# Editing a nanobody against the FtsN SPOR domain

Target, the SPOR domain of the cell division protein FtsN from Caulobacter vibrioides: AVSTGPASVQIGALSSPALADKAWAEAVRLAPGLAAGKGKKVETVDKNGTTLYRTSVTGFATREAAKAFCEAIAASGKSCFVK

Starting nanobody (VHH): EVQLVESGGGLVQAGGSLRLFCAASGFTIDDDVYAWLRQAPGKRREWVADIYIGDNTHYADSVKDRFTISRDNAKNTVSLQMNSLKPEDTAIYFCARVSEPSLGSEAVDDENYNYWGQGTQVTVSS

Co-folded model of the target and the binder:
Amino acid sequence: AVSTGPASVQIGALSSPALADKAWAEAVRLAPGLAAGKGKKVETVDKNGTTLYRTSVTGFATREAAKAFCEAIAASGKSCFVK
Amino acid sequence: EVQLVESGGGLVQAGGSLRLFCAASGFTIDDDVYAWLRQAPGKRREWVADIYIGDNTHYADSVKDRFTISRDNAKNTVSLQMNSLKPEDTAIYFCARVSEPSLGSEAVDDENYNYWGQGTQVTVSS
Repeated sequence: AVSTGPASVQIGALSSPALADKAWAEAVRLAPGLAAGKGKKVETVDKNGTTLYRTSVTGFATREAAKAFCEAIAASGKSCFVK
Repeated sequence: EVQLVESGGGLVQAGGSLRLFCAASGFTIDDDVYAWLRQAPGKRREWVADIYIGDNTHYADSVKDRFTISRDNAKNTVSLQMNSLKPEDTAIYFCARVSEPSLGSEAVDDENYNYWGQGTQVTVSS
């Protein structure tokens, strides 16, 4: 089942949709218990004429749960930002 | 109210070191992503370094291996250790909380940051 909740974490702004999908999958793989049932959001942004794909793991019930996910993947060298 | 306040700036000889501090009030540093930016006279503001939840850090190429960003959650501060300073490092240094991170880009737009400190002047003499 897909979790629904107001908090999410941004894990990157990638240069293509394929790279965004890869980044999401890697983030989920780094903390699979905490990522179980979480969603994916990919949104385009224009940065100085360049299109980037802002990629997030979604569906955290609380900001604290989202922070715990970020802390877990940071141990493996992955940066993320709680929204 | 929520504030970020920079300190530690000053005049230093080339080759010297300074440590800048960014103190937060009204919120806890450990919850978010923070950056140091700088603006030299007559130039656009540029990104210098940032620190993410879990203390992953990133640096602009111009300061890599000379500057170190760190966070002290007990003191509720972010700091920037600046070693081997050059006259080119002369600028007003700003601490900012990141609202829209953009890993690997020039994140200098107001849209990327939702709170700014007042800035602290660093002057490096030759």

The site on the target spanned helix, strands and loops. Its helical side included K67, C70, E71 and A74, followed by a loop from G77 to C80. The strands contributed Q10 to A13 and F81, along with the positively charged K47, R54 and K83.

Every structure here was computed, as was every verdict on whether an edit strengthened, weakened or maintained binding; nothing was measured. Each variant was built from the best design so far, called the reference, and compared with it. Residues are numbered sequentially along each chain, without an antibody numbering scheme.

## The binding loops

The first variant combined D31E in the nanobody's CDR1 loop with I53W in CDR2, and it ranked lower than the starting design. One edit lengthened an acidic side chain, and the other replaced a branched hydrocarbon with a bulky ring system. Neither design could be placed reliably on the target, so contacts offered no explanation. Both edits were dropped.

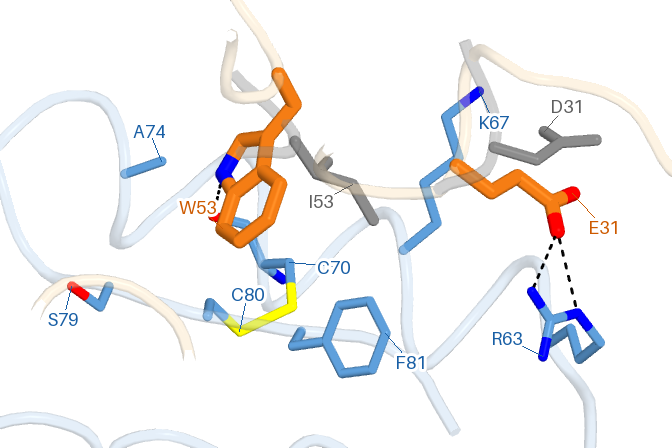
Binder edits I53W and D31E with target residues including K67, C70 and F81, with old side chains in gray, new ones in orange and the target's in blue. The close-ups each come from a single predicted structure, whose polar contacts are dashed; a bond that most other predictions lack is treated as absent in the text.

E100D and E106G, both in CDR3, together scored below the starting design. They shortened one acidic side chain and removed another. The binding position remained uncertain, and neither edit could be blamed individually. The starting design stayed as the reference.

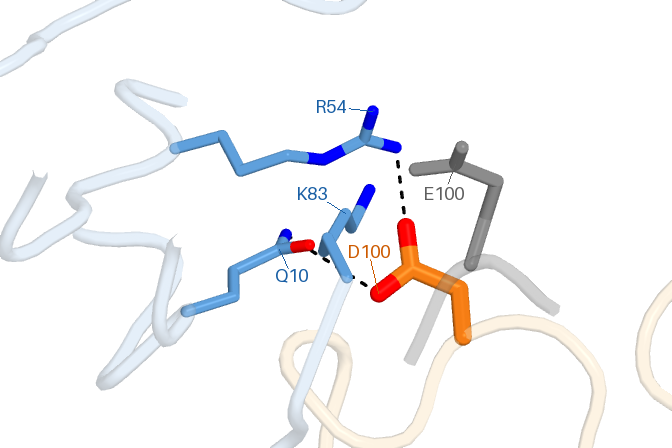
Binder edit E100D with target residues Q10, R54 and K83.

L103F, also in CDR3, ranked higher and became the reference. The nanobody now had a well-defined position, with F103 lying against the target's Q10, I11, G12 and S79. Glycine has no side chain, so a strand can offer a fairly flat surface where it occurs. The broad phenylalanine ring plausibly covered this patch better than a branched leucine did.

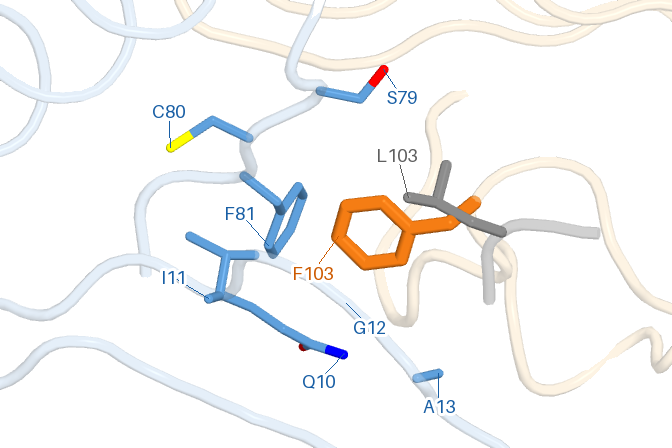
Binder edit L103F beside target residues Q10 to A13 and S79 to F81.

Further along CDR3, D109Y ranked about level with the reference. The aspartate had formed a salt bridge with target K47, whereas the tyrosine rested against target N48 and hydrogen-bonded to it. Binder E111 took over the bridge to K47, which may have cushioned the loss. Elsewhere, binder D30 lost its bridge to target K67, and binder D31 came near the similarly charged target E64. The edit was not kept.

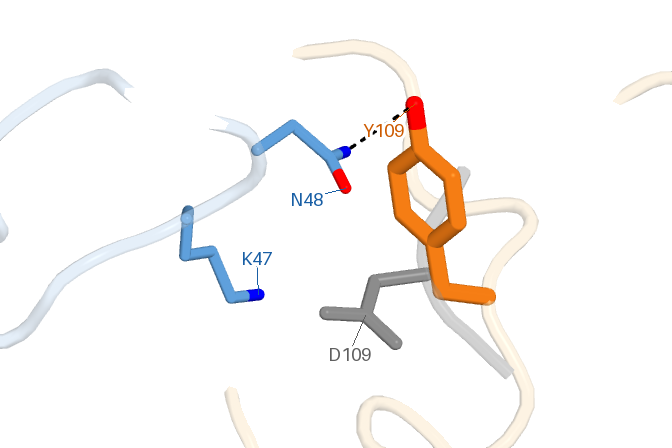
Binder edit D109Y with target residues K47 and N48.

## CDR2 and the loop after the helix

With N56V in CDR2, the nanobody was predicted to bind more tightly. The asparagine had touched target G77 and hydrogen-bonded to the backbone of target K78. Valine gave up that bond but fitted against the target's A74, G77, K78 and S79. A surface hydrogen bond competes with water, so close nonpolar packing may have been worth more here. V56 was carried forward.

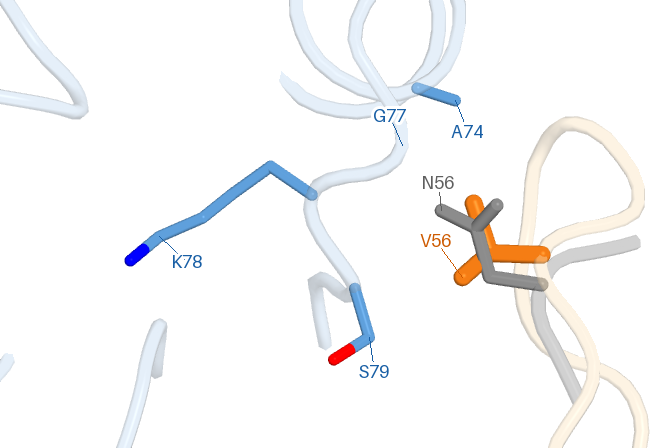
Binder edit N56V with target residues A74, G77, K78 and S79.

V56H ranked far worse than that new reference. Histidine made a hydrogen bond to the backbone of target A74 and still touched A74 and G77, but it lost the target's K78 and S79. New contacts from binder D30 to target K67 and from binder E100 to target R54 did not rescue it. This loop appeared to suit a compact nonpolar side chain better than either polar one, and valine stayed.

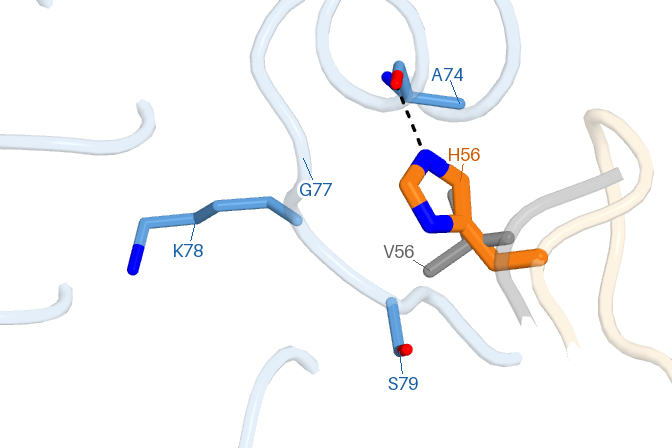
Binder edit V56H beside target A74 and G77 to S79.

## The helix face and the strand patch

The pair G54Y in CDR2 and S102L in CDR3 scored above the reference, and both were kept. Glycine had only grazed target A74, while tyrosine lay across the target's C70, E71 and A74 and hydrogen-bonded to the backbone of K67. Serine had lacked a steady partner, while leucine leaned on target K47, whose long side chain is largely hydrocarbon. Binder I53 also gained contact with target K67 and C80. Either edit, or both, could have produced the gain.

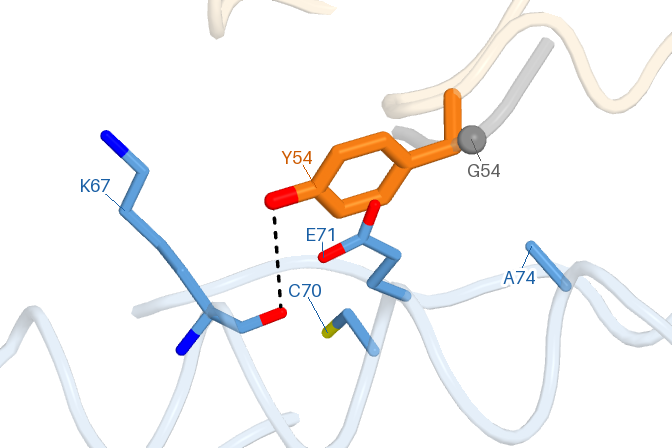
Binder edit G54Y with target residues K67, C70, E71 and A74.

The F103L variant was predicted to bind far more weakly. In the reference, the ring reached the target's Q10 to G12 and S79 to F81, and of these leucine retained only I11, G12 and S79. Binder Y54 and V56 also lost some packing, although binder Y52 and E100 gained contacts. The result supported the idea that leucine covered this patch poorly, and F103 remained.

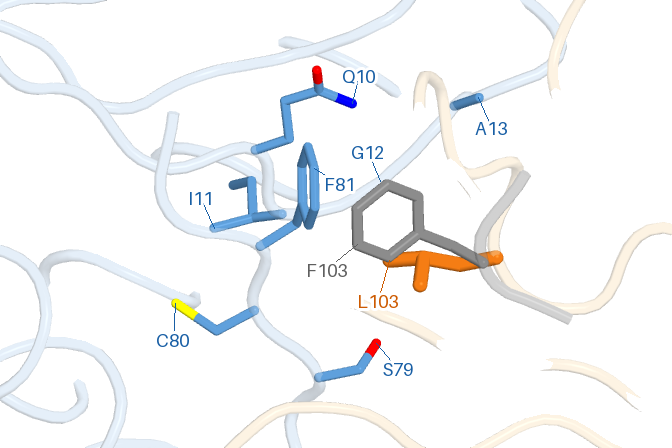
Binder edit F103L with target residues Q10 to A13 and S79 to F81.

Y54E in CDR2 ranked far lower. The tyrosine's contacts with the target helix gave way to a model with no dependable binding position. Putting a negative charge near target E71 might have been unfavorable, but such an uncertain structure could not establish that. The edit was discarded.

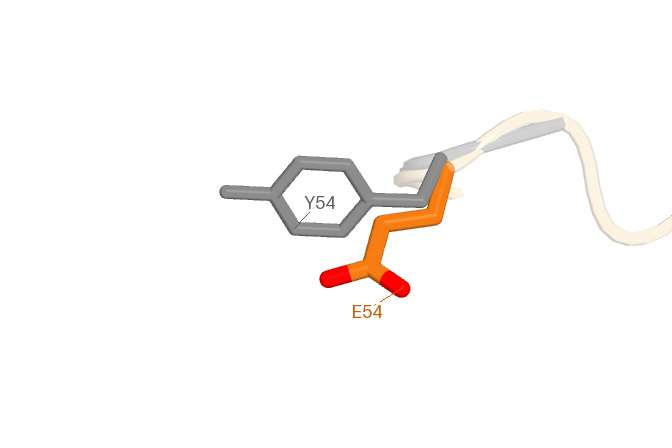
Binder edit Y54E, with the old binder overlaid on the new pose and no target residue within drawing distance.

At the same position, Y54N scored far below the reference and likewise left the nanobody's placement unresolved. Asparagine is neutral, so charge repulsion could not account for both results. One possibility was that both side chains brought polar groups to the helix without the ring's packing surface. Tyrosine was retained.

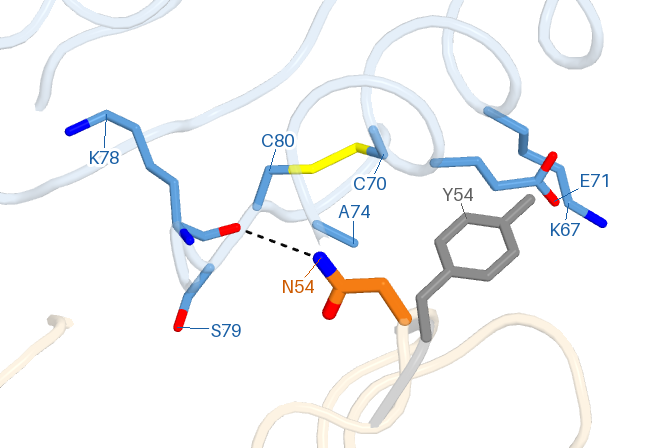
Binder edit Y54N with target residues including K67, C70, E71 and A74.

A variant carrying H58L in CDR2 and F103S in CDR3 ranked far worse. Histidine's hydrogen bond to target S79 was replaced by a glancing leucine contact, and serine touched only target G12 out of the patch the ring had covered. Binder I53 and Y54 lost some contact with the helix, while binder E100 and A107 gained packing elsewhere. Losing the ring was a plausible cause, but its effect could not be separated from that of H58L. Neither edit was kept.

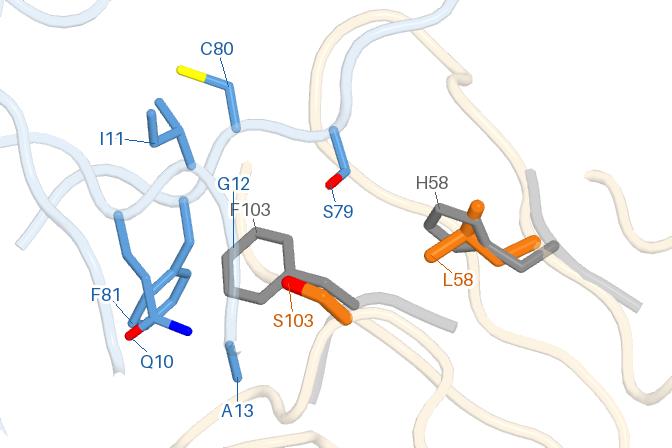
Binder edits F103S and H58L with target residues Q10 to A13 and S79 to F81.

E100K with F103T left the ranking about unchanged. Lysine gave up the glutamate's salt bridge to target R54, and threonine exchanged the ring's packing for a hydrogen bond to the backbone of target A13. Meanwhile, binder Y52 settled against target C80 and F81, and binder P101 against target Q10. These new contacts may have compensated, since this combination managed without phenylalanine. The reference stayed as it was.

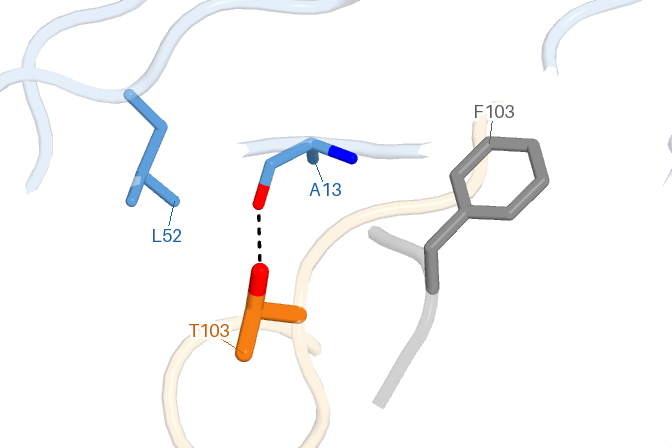
Binder edit F103T with target A13 and L52, the old binder overlaid on the new pose.

## Charged residues around the packing surfaces

Together, the CDR3 edits S99K and N112D ranked slightly higher and entered the reference. Binder position 99 only brushed target F81, whether serine or lysine. N112 had made no lasting contact, but D112 formed a salt bridge with target K47. That bridge was the most visible explanation for the small gain, although neither edit was tested alone. Binder Y54 also lost its contact with target A74.

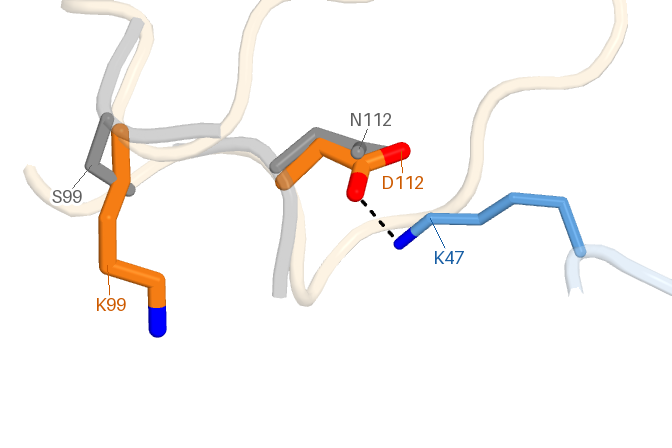
Binder edits N112D and S99K with target residue K47.

I29L in CDR1, paired with Y54G in CDR2, was predicted to bind about as well as the reference. Neither residue at position 29 touched the target steadily. Glycine lost the tyrosine's hydrogen bond and helix packing, and binder D31 lost a salt bridge to target R63. In return, binder D30 paired with target K67, binder I53 reached target E71, and binder L102 reached target L52. Tyrosine thus seemed dispensable in this setting, so the earlier results for glutamate and asparagine probably reflected more than a missing ring. The pair was not adopted.

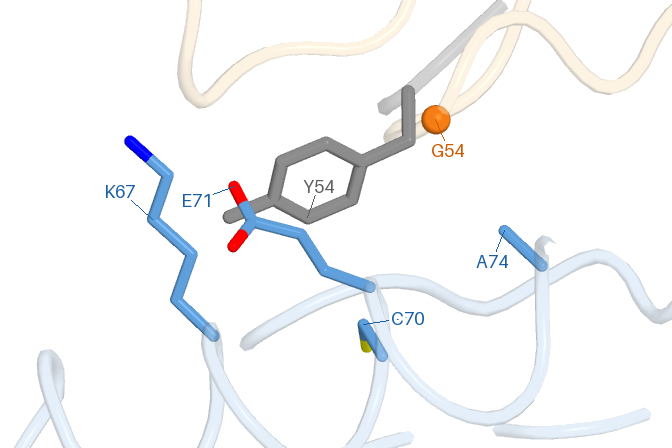
Binder edit Y54G with target residues K67, C70, E71 and A74.

## CDR3 along the strands

F103L, made this time in the reference containing K99 and D112, scored far below it. The ring had covered the target's Q10, I11, G12, S79 and C80, whereas leucine met only G12. Binder P101 also lost its backbone hydrogen bond to target R54, and a new contact between binder L102 and target A13 did not make up the difference. Phenylalanine stayed.

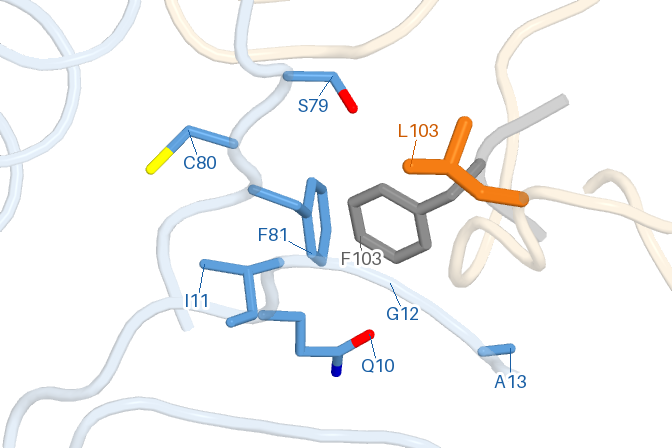
Binder edit F103L beside target residues including Q10, I11, G12 and S79.

The combination of P101L and F103Q ranked on a par with the reference. Glutamine only skimmed the target's G12, A13 and S79. Leucine at 101, however, kept proline's contacts with target R54 and F81, spread over target Q10 to A13 and added a backbone hydrogen bond to Q10. It appeared to take over much of the ring's job from a different place in the loop. Other contacts shifted too: binder K99 gained a backbone hydrogen bond to target K83, and binder E100 lost its bridge to target R54. The edits were not carried forward.

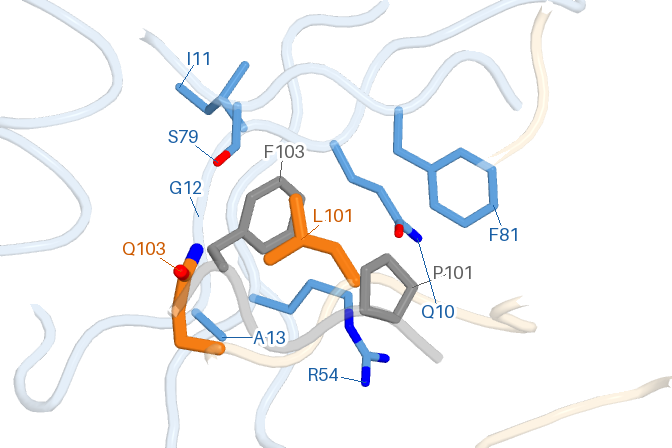
Binder edits P101L and F103Q with target residues Q10 to A13, R54, S79 and F81.

E100D on its own ranked slightly better and was kept. Glutamate had formed a salt bridge with target R54, and the shorter aspartate paired with target K83 instead. The contacts did not reveal why that exchange helped. The same edit had been part of a lower-ranking variant earlier, but there it came with E106G and was made in the starting design.

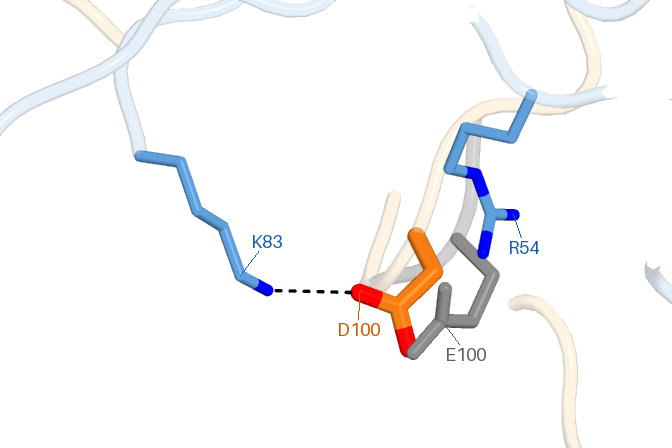
Binder edit E100D with target residues R54 and K83.

## The whole interface

That variant was the best overall, ranking far higher than the start and having a confidently predicted interface. It carried G54Y, N56V, S99K, E100D, S102L, L103F and N112D.

Final nanobody: EVQLVESGGGLVQAGGSLRLFCAASGFTIDDDVYAWLRQAPGKRREWVADIYIYDVTHYADSVKDRFTISRDNAKNTVSLQMNSLKPEDTAIYFCARVKDPLFGSEAVDDEDYNYWGQGTQVTVSS

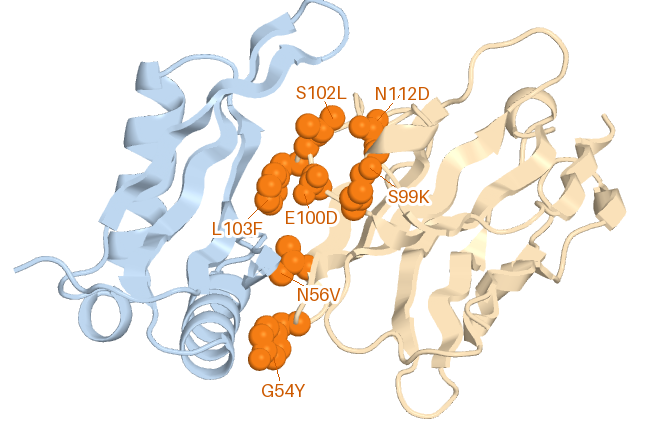
The final complex, with the target in pale blue, the binder in pale orange and side chains that differ from the start as orange spheres.

The predictions favored a binder that covered the target's strand around Q10, I11 and G12. Phenylalanine at binder position 103 did this and consistently ranked above leucine. Threonine and glutamine held level there in paired edits where other residues gained packing, while serine combined with H58L fared far worse. Nearby, binder V33 and P101 rested on target F81.

Along the target's helix and the following loop, the predictions favored nonpolar packing from CDR2, with a compact valine at 56 and with I53 and Y54 against the helix. Glycine at binder position 54 was tolerated alongside I29L. The side chains to avoid in this binder loop were glutamate or asparagine at 54 and histidine or asparagine at 56.

Around those surfaces, the favored design met the target's lysines with acidic residues: binder D31 with target K67, binder D100 with target K83, and binder D109 and D112 with target K47, which binder L102 also touched. Variants that added or moved these salt bridges gained slightly at most, and some bridges could be traded away with little change. The predictions therefore favored getting the packing in place first and using complementary charge to refine it.